Antibody Fv variants against Brachyspira HPr

The target is the phosphotransferase system phosphocarrier protein HPr from Brachyspira: MESFKYIINNTNNIHARPLSELAKIAKDSECDVTIIKDNTSKDIKKIIGIMQLGLKVGDEVIINIKGENKLKENEAKKNILNFFKTNF

The starting Fv, with heavy (H:) and light (L:) chains each numbered sequentially, is: VH: QVQLVQSGAEVKKPGSSVKVSCKASGGTFEDDEIHWVRQAPGQGLEYLGYIFPGLSTTNYNEKFKGRVTITADKSTSTAYMELSSLRSEDTAVYYCAREMLLSPDGGLAYWGQGTMVTVSS VL: DVVMTQSPLSLPVTLGQPASISCRSSQSLEFPTIPIELYWFQQRPGQSPRRLIYKVSNLDSGVPDRFSGSGSGTDFTLKISRVEAEDVGVYYCMQAKGDLQTFGQGTKLEIK

Backbone model:
């Protein structure tokens, strides 16, 4: 299982369309990817769930990535972290 | 099998309101966006705004804020656009269009047949 | 506000000849990790708009391969390799980078 922490810097892209692109990245990774805020865990493939987290600038989230092997998990982590750095 | 069917044509007087319906079939209504676009006679397409029915969140073109209201009923898979304080320049065909957010191809893939709204005294 | 500007606004074309329509945005449509949200629509006389191309260059199902899209940054192009009679209509580009979408003015394609 791979994981990273992230501090939200920008909330301008926290709406349905950008979140749907994140969901597609997670789907294509063939990994189970969850976002955790304050003990609330959400599947990032479910955009309604992510929006309900009410993410704000300064919030710390944890991204957990579980796939069938280390190569898939590492590739997923790279792609998802890049998405976060670009959009959040 | 995705379809958008709109309500019928309307003739309205200036100062009144109109409410156009857009019934969606196929897909998962609450995971999509329903967008509204209008076209005055002989003119181009003008974007009005959208609703995300899953959370009832909306955003509107600033030109129409205060006059346009977009709502949805998840139980009937129907979106509504209401335009108030009608003027003659609001005479147009009003379209709904659907963006299936979880589809890889993105925006406005499916369009309703259009609803003619005529504003005249 | 992202303003979309099409050129030309009127495009008379001889059957069988190529056609090219330009679309420019007032700001870059680039995102580093998201496909560019640039779309092309065709509106035949008396019909609802129909999406032809999604995300710059991808043809929708049932769209003939004589249509193609390209571009990046602020400059985008729709091409028809050989214009046919059924291609008559108005063509619109649309951006969806922001939360609110905007259309170009439209290009009216006519057979001369």
């Amino acid at each position: 299982m791979e994981s990273f922490k992230y501090i939200i810097n920008n909330t301008n892209n926290i709406h349905a369309r950008p979140l749907s692109e994140l969901a597609k990245i997670a789907k294509d990774s063939e990994c189970d990817v969850t976002i955790i805020k304050d003990n609330t865990s959400k599947d990032i493939k479910k955009i309604i769930g992510i929006m309900q987290l009410g993410l704000k600038v300064g919030d710390e989230v944890i991204i957990n990535i579980k796939g069938e092997n280390k190569l898939k998990e590492n590739e997923a982590k790279k792609n998802i972290l890049n998405f976060f750095k670009t959009n959040f | 099998q995705v379809q958008l069917v709109q309500s019928g044509a309307e003739v309205k007087k200036p100062g009144s309101s109109v409410k156009v319906s857009c019934k969606a079939s196929g897909g998962t209504f609450e995971d999509d966006e329903i967008h509204w676009v209008r076209q005055a006679p002989g003119q181009g397409l003008e974007y009005l705004g959208y609703i995300f029915p899953g959370l009832s969140t909306t955003n509107y073109n600033e030109k129409f804020k205060g006059r346009v209201t977009i709502t949805a009923d998840k139980s009937t898979s129907t979106a509504y656009m209401e335009l108030s304080s009608l003027r003659s320049e609001d005479t147009a065909v009003y379209y709904c269009a659907r963006e299936m957010l979880l589809s890889p191809d993105g925006g406005l893939a499916y369009w309703g047949q259009g609803t003619m709204v005529t504003v005249s005294s | 506000d992202v303003v979309m500007t099409q050129s030309p606004l009127s495009l008379p074309v001889t059957l069988g000849q190529p056609a090219s329509i330009s679309c420019r945005s007032s700001q870059s449509l680039e995102f580093p990790t998201i496909p560019i949200e640039l779309y092309w629509f065709q509106q035949r006389p008396g019909q609802s708009p129909r999406r032809l191309i999604y995300k710059v260059s991808n043809l929708d199902s049932g769209v003939p391969d004589r249509f193609s899209g390209s571009g990046s940054g602020t400059d985008f192009t729709l091409k028809i390799s050989r214009v046919e009679a059924e291609d008559v209509g108005v063509y619109y580009c649309m951006q969806a980078k922001g939360d609110l979408q905007t259309f170009g003015q439209g290009t009216k394609l006519e057979i001369k």

All structures and outcomes below are computed predictions, plausible but not verified by measurement.

The mutant carrying L:E37M and L:A96Q is predicted to bind more tightly than the starting design. L:Glu37 in CDR-L1 lies near the like-charged target Glu21, whereas methionine packs against that residue, probably relieving repulsion. In CDR-L3, L:Gln96 trades a backbone hydrogen bond to target Arg17 for packing, and elsewhere H:Leu101 loses contact with target Ile47. This mutant becomes the working design.

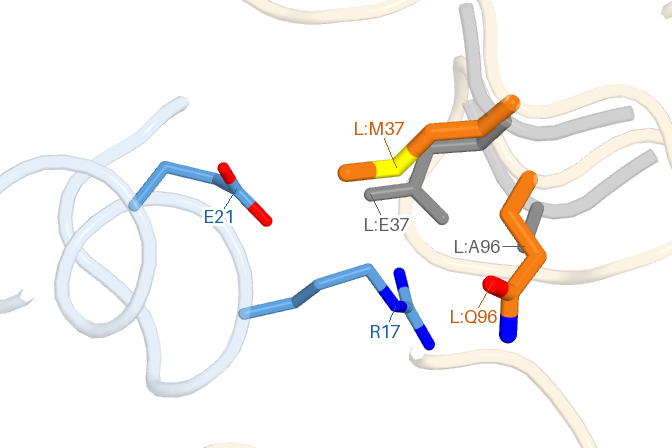
L:E37M and L:A96Q beside target Arg17 and Glu21, with old side chains gray, new ones orange and target residues blue. These views use one predicted model apiece and draw its polar contacts as dashes; the discussion ignores those that don't recur across predictions.

For H:L55Q, L:I34Y and L:D99P, the predicted effect on binding is strongly unfavorable. In the working design, H:Leu55 rests against target Ile48, Met51 and Gln52, L:Ile34 against target Glu21 and Phe83, and L:Asp99 hydrogen-bonds to target His15. The mutant cannot be placed reliably, so which change matters is unknown.

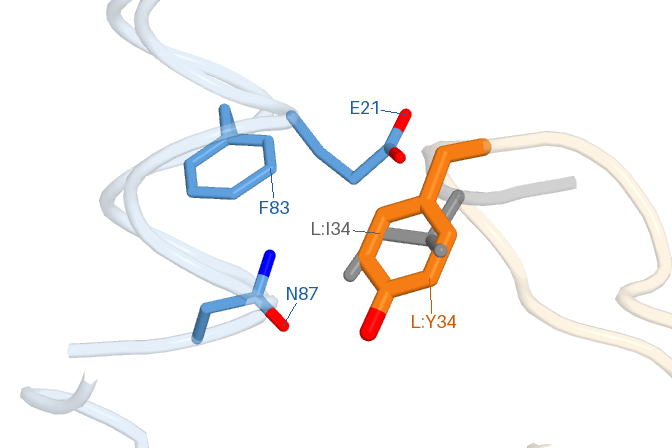
L:I34Y with target Glu21, Phe83 and Asn87.

In modelled binding, H:L101I with L:G98D is a large step backward. H:Leu101 in CDR-H3 contacts target Ala16 and Arg17 while its backbone hydrogen-bonds to Ser20 and Lys24, and the L:Gly98 backbone bonds to target Arg17. Branching near the backbone, or a side chain in place of glycine, could disturb these bonds, but the mutant's position is uncertain.

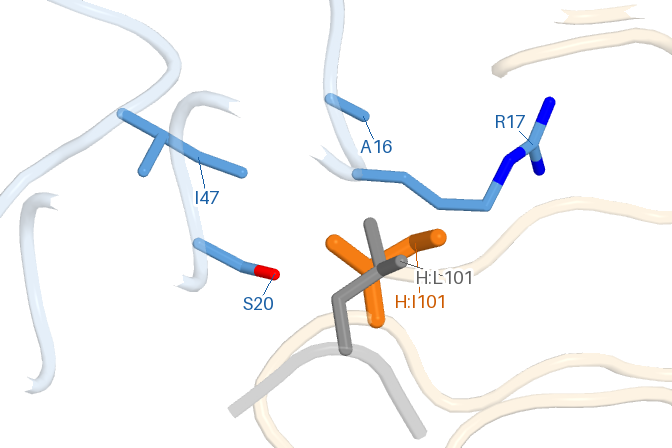
H:L101I with target Ala16, Arg17, Ser20 and Ile47.

Relative to the working design, H:L55I with L:K55E is expected to weaken association greatly. The first mutation reshapes a hydrophobic CDR-H2 contact, and the second reverses the charge of a CDR-L2 lysine paired with target Glu21. Repulsion is a possible cause, though no dependable structure confirms it.

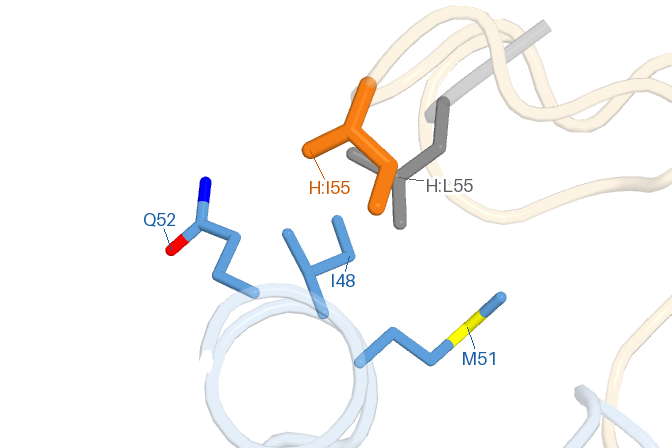
H:L55I with target Ile48, Met51 and Gln52.

Predicted affinity for H:E33Y with H:T57Y shows a steep decline. Tyrosine cannot reproduce the salt bridge from H:Glu33 in CDR-H1 to target Arg17, and it adds bulk where H:Thr57 only grazes target Met51. The rings may crowd the interface, but the binding mode is unresolved.

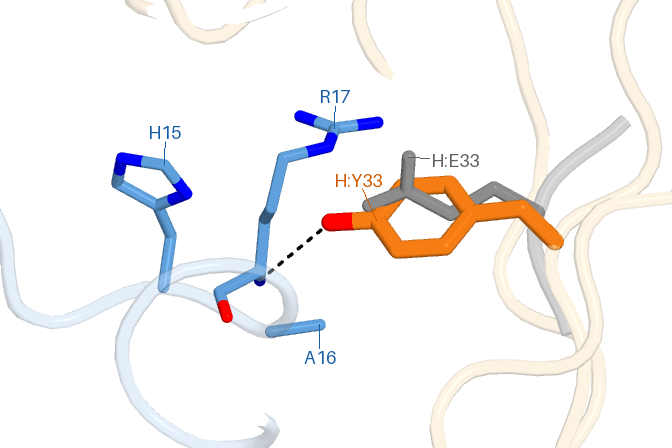
H:E33Y with target His15, Ala16 and Arg17.

The affinity of the H:L101G, H:P104E and L:I34V mutant is estimated to be far below that of the working design. Two packing side chains shrink, and CDR-H3 loses a proline lying near target Lys24. Reduced packing and a looser loop are plausible explanations, although the new contacts cannot be assigned.

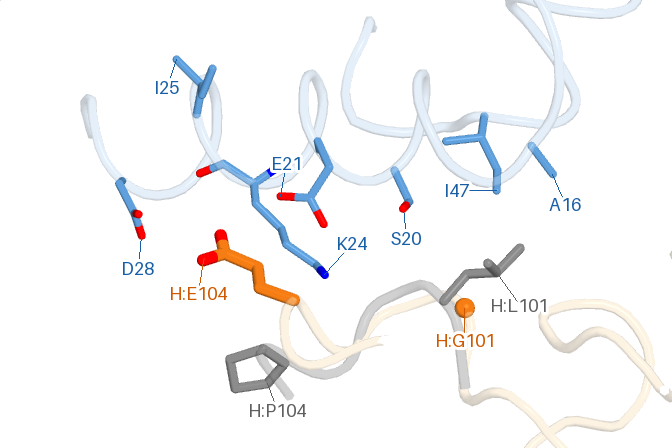
H:L101G and H:P104E overlaid on the working design's pose, near target Ala16, Ser20, Lys24 and Asp28.

The mutant combining H:Y50P, H:L55S and L:P35A is predicted to bind much less tightly. Serine removes most of the side chain covering target Ile48 and Met51. H:Tyr50 and L:Pro35 only brush target His15 and Glu21, respectively, but adding or removing proline may alter the backbone. No trustworthy complex emerges.

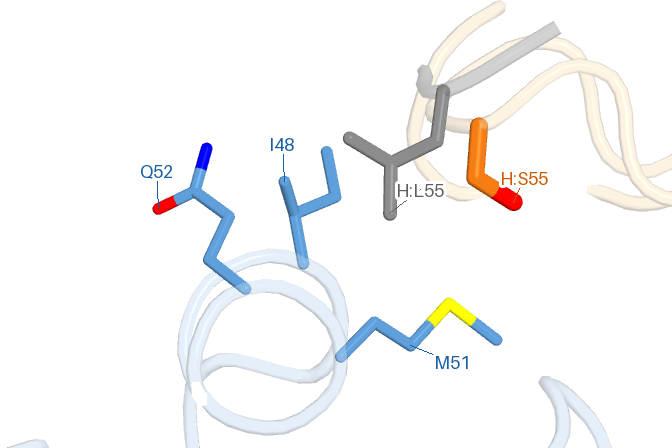
H:L55S with target Ile48, Met51 and Gln52.

For H:E33R with H:L101K, the computed verdict on binding is unfavorable. Positive side chains replace both a salt-bridge partner and a packing partner of target Arg17. They may repel the arginine, though their placement is in doubt.

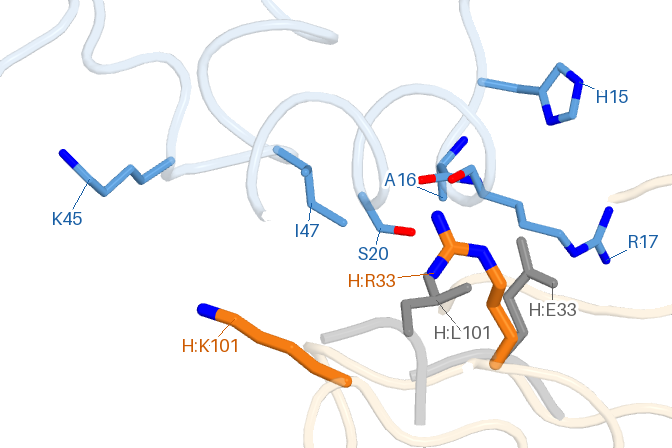
H:E33R and H:L101K overlaid on the working design's pose, near target His15, Ala16, Arg17 and Ser20.

In predicted binding, H:G54Y, H:T57R and L:Q101I together are a major setback. The original residues make only glancing contact with target Ile48, Met51 and Arg17, respectively. CDR-H2 may lack room for two large side chains, but without a settled structure the contacts do not explain the loss.

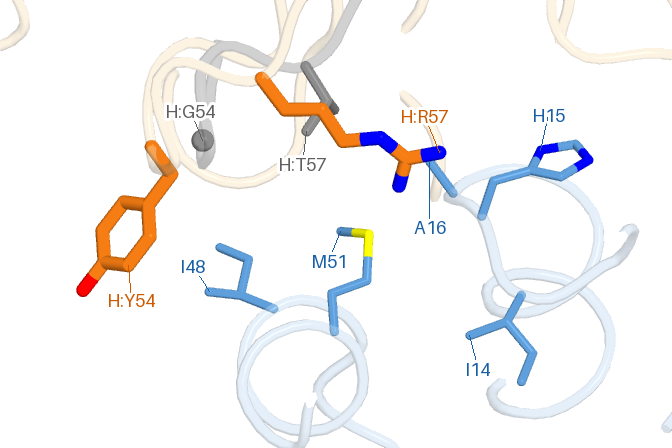
H:G54Y and H:T57R with target His15, Ala16, Ile48 and Met51.

Relative to the working design, L:F31N is predicted to strengthen association greatly. The CDR-L1 phenylalanine scarcely reaches target Asn87, whereas asparagine hydrogen-bonds to it, suggesting that a small amide suits this polar spot better than a ring. H:Leu102 also gains contact with target Ser20, and L:Thr33 with target Thr86. The mutation joins the working design.

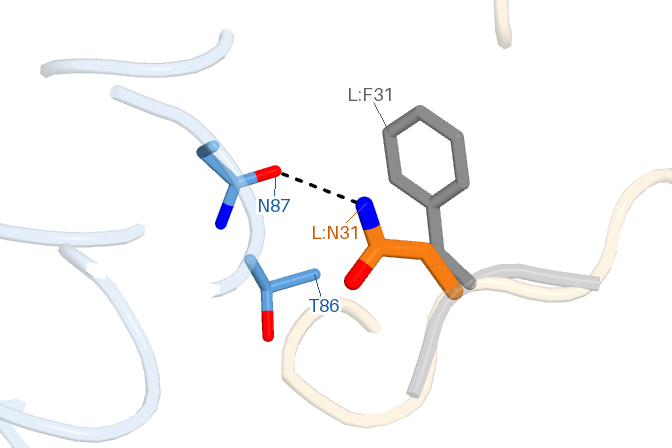
L:F31N with target Thr86 and Asn87.

Computed affinity for the reversion L:Q96A shows no real departure from the working design. Alanine gives up most of the packing against target Arg17, while the L:Asp99 backbone gains a hydrogen bond to it. Glutamine thus seems dispensable, hinting that L:E37M drove the earlier gain. The working design keeps L:Gln96.

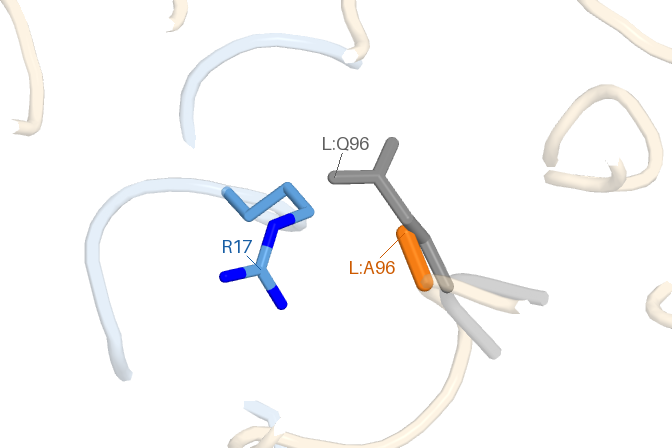
L:Q96A with target Arg17.

The affinity of the H:D31E, H:F52D and H:L55F mutant is estimated to be much lower. H:Phe52 covers target Ala16, Ile47, Ile48 and Met51, but aspartate keeps only a faint contact with Ala16. H:Phe55 now reaches all four, apparently without offsetting a charge beside this hydrophobic patch. H:Glu31 makes no stable contact, and the H:Leu102 contact with target Ser20 and the L:Gly98 bond to target Arg17 disappear.

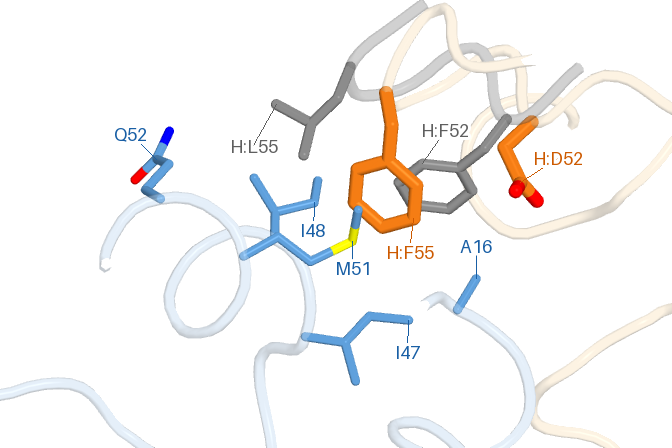
H:F52D and H:L55F with target Ala16, Ile47, Ile48 and Met51.

The L:T33W, L:I34Q and L:M37D mutant is expected to form a far weaker complex. L:Trp33 keeps contact with target Asn82 and Thr86, but neither it nor L:Gln34 packs against Phe83, and the hydrogen bonds from L:Thr33 and L:Asn31 to target Asn87 are gone. L:Asp37 loses methionine's packing against target Arg17 and Glu21. The loss probably reflects a poorer fit across CDR-L1.

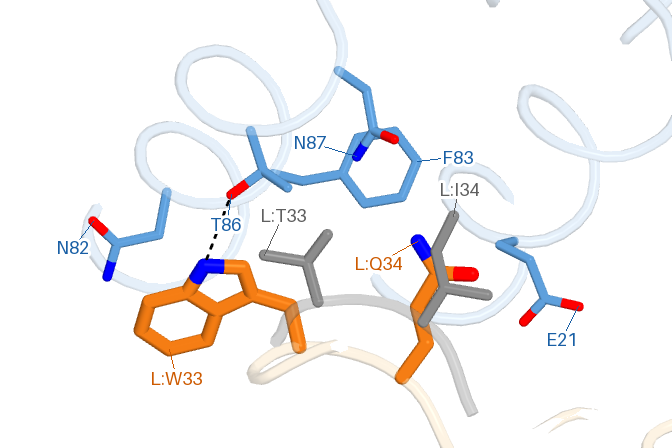
L:T33W and L:I34Q with target Glu21, Asn82, Phe83, Thr86 and Asn87.

For H:E33N, the predicted effect on binding is about neutral. The salt bridge to target Arg17 gives way to marginal contact with Ala16 and Arg17, so it seems to contribute little net energy, perhaps because H:Glu99 also pairs with that arginine. The working design is unchanged.

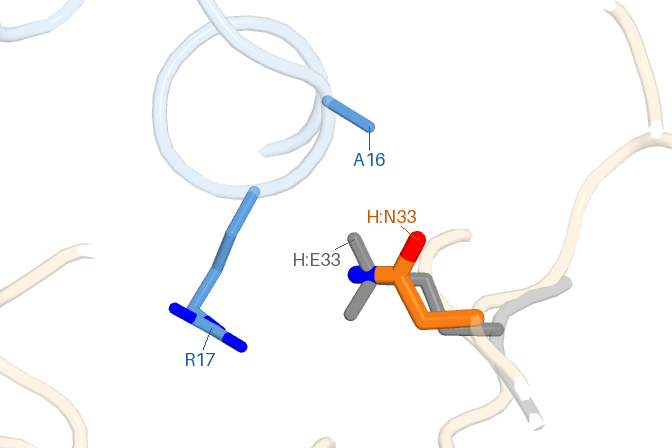
H:E33N with target Ala16 and Arg17.

In modelled binding, H:L102M with L:I34S is neither a clear gain nor a loss. Methionine extends the CDR-H3 contact from target Ser20 to Ala23, while serine largely withdraws from target Glu21 and Phe83, and L:Lys55 loses its salt bridge. These effects may cancel or may each be small. Neither mutation is retained.

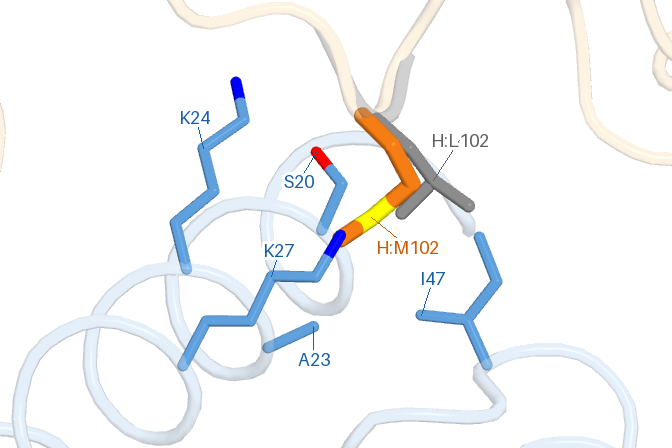
H:L102M with target Ser20, Ala23 and Lys24.

Relative to the working design, H:E33N, L:Q96A and L:Q101L together are predicted to strengthen association. Target Arg17 loses its salt bridge with H:Glu33 and its hydrogen bond with L:Gln101, but gains a backbone hydrogen bond from L:Ala96, which also packs against it, and new packing from H:Glu99. L:Ile34 additionally reaches target Pro18. The first two mutations are about neutral alone, so the gain may come from L:Q101L or from the combination. All three are retained.

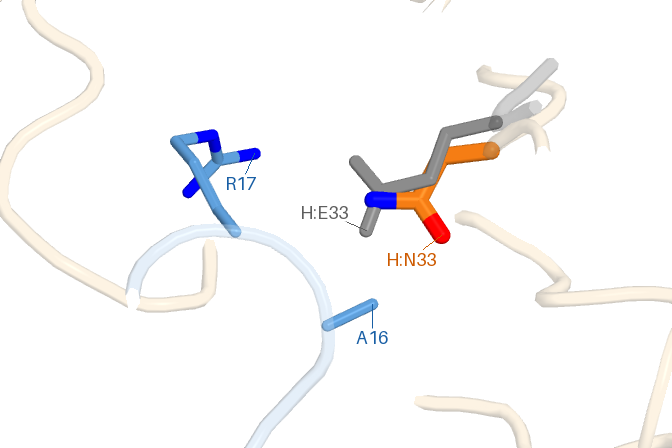
H:E33N beside target Ala16 and Arg17.

The best design carries H:E33N, L:F31N, L:E37M and L:Q101L, and is predicted to bind far more tightly than the start: VH: QVQLVQSGAEVKKPGSSVKVSCKASGGTFEDDNIHWVRQAPGQGLEYLGYIFPGLSTTNYNEKFKGRVTITADKSTSTAYMELSSLRSEDTAVYYCAREMLLSPDGGLAYWGQGTMVTVSS VL: DVVMTQSPLSLPVTLGQPASISCRSSQSLENPTIPIMLYWFQQRPGQSPRRLIYKVSNLDSGVPDRFSGSGSGTDFTLKISRVEAEDVGVYYCMQAKGDLLTFGQGTKLEIK

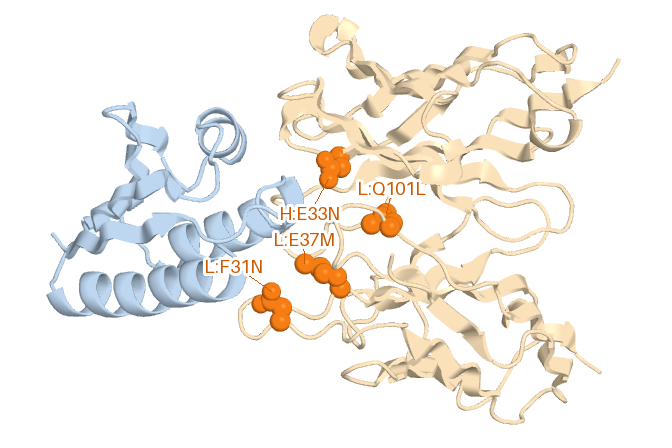
The final complex, with the target pale blue, the binder pale orange and side chains that differ from the start as orange spheres.

The predictions favor a binder that covers target Ala16, Ile47, Ile48 and Met51 with hydrophobic side chains such as H:Phe52 and H:Leu55. Target Arg17 is best held by the acidic H:Glu99, packing from H:Leu101 and backbone bonds from the small L:Ala96 and L:Gly98, with neutral H:Asn33 and L:Leu101 nearby. The CDR-H3 backbone bonds to target Ser20 and Lys24, and L:Asp99 to target His15. Small polar residues, L:Asn31 and L:Thr33, suit target Asn87, while target Glu21 is met by nonpolar L:Met37 and L:Ile34 and by L:Lys55, though the last two contacts appear negotiable.

The predictions disfavor acids near target Glu21, added positive charge near Arg17, polar replacements over the hydrophobic patch, and extra bulk or proline and glycine changes in the contacting loops. These cautions rest on combined mutations, so each is an inference.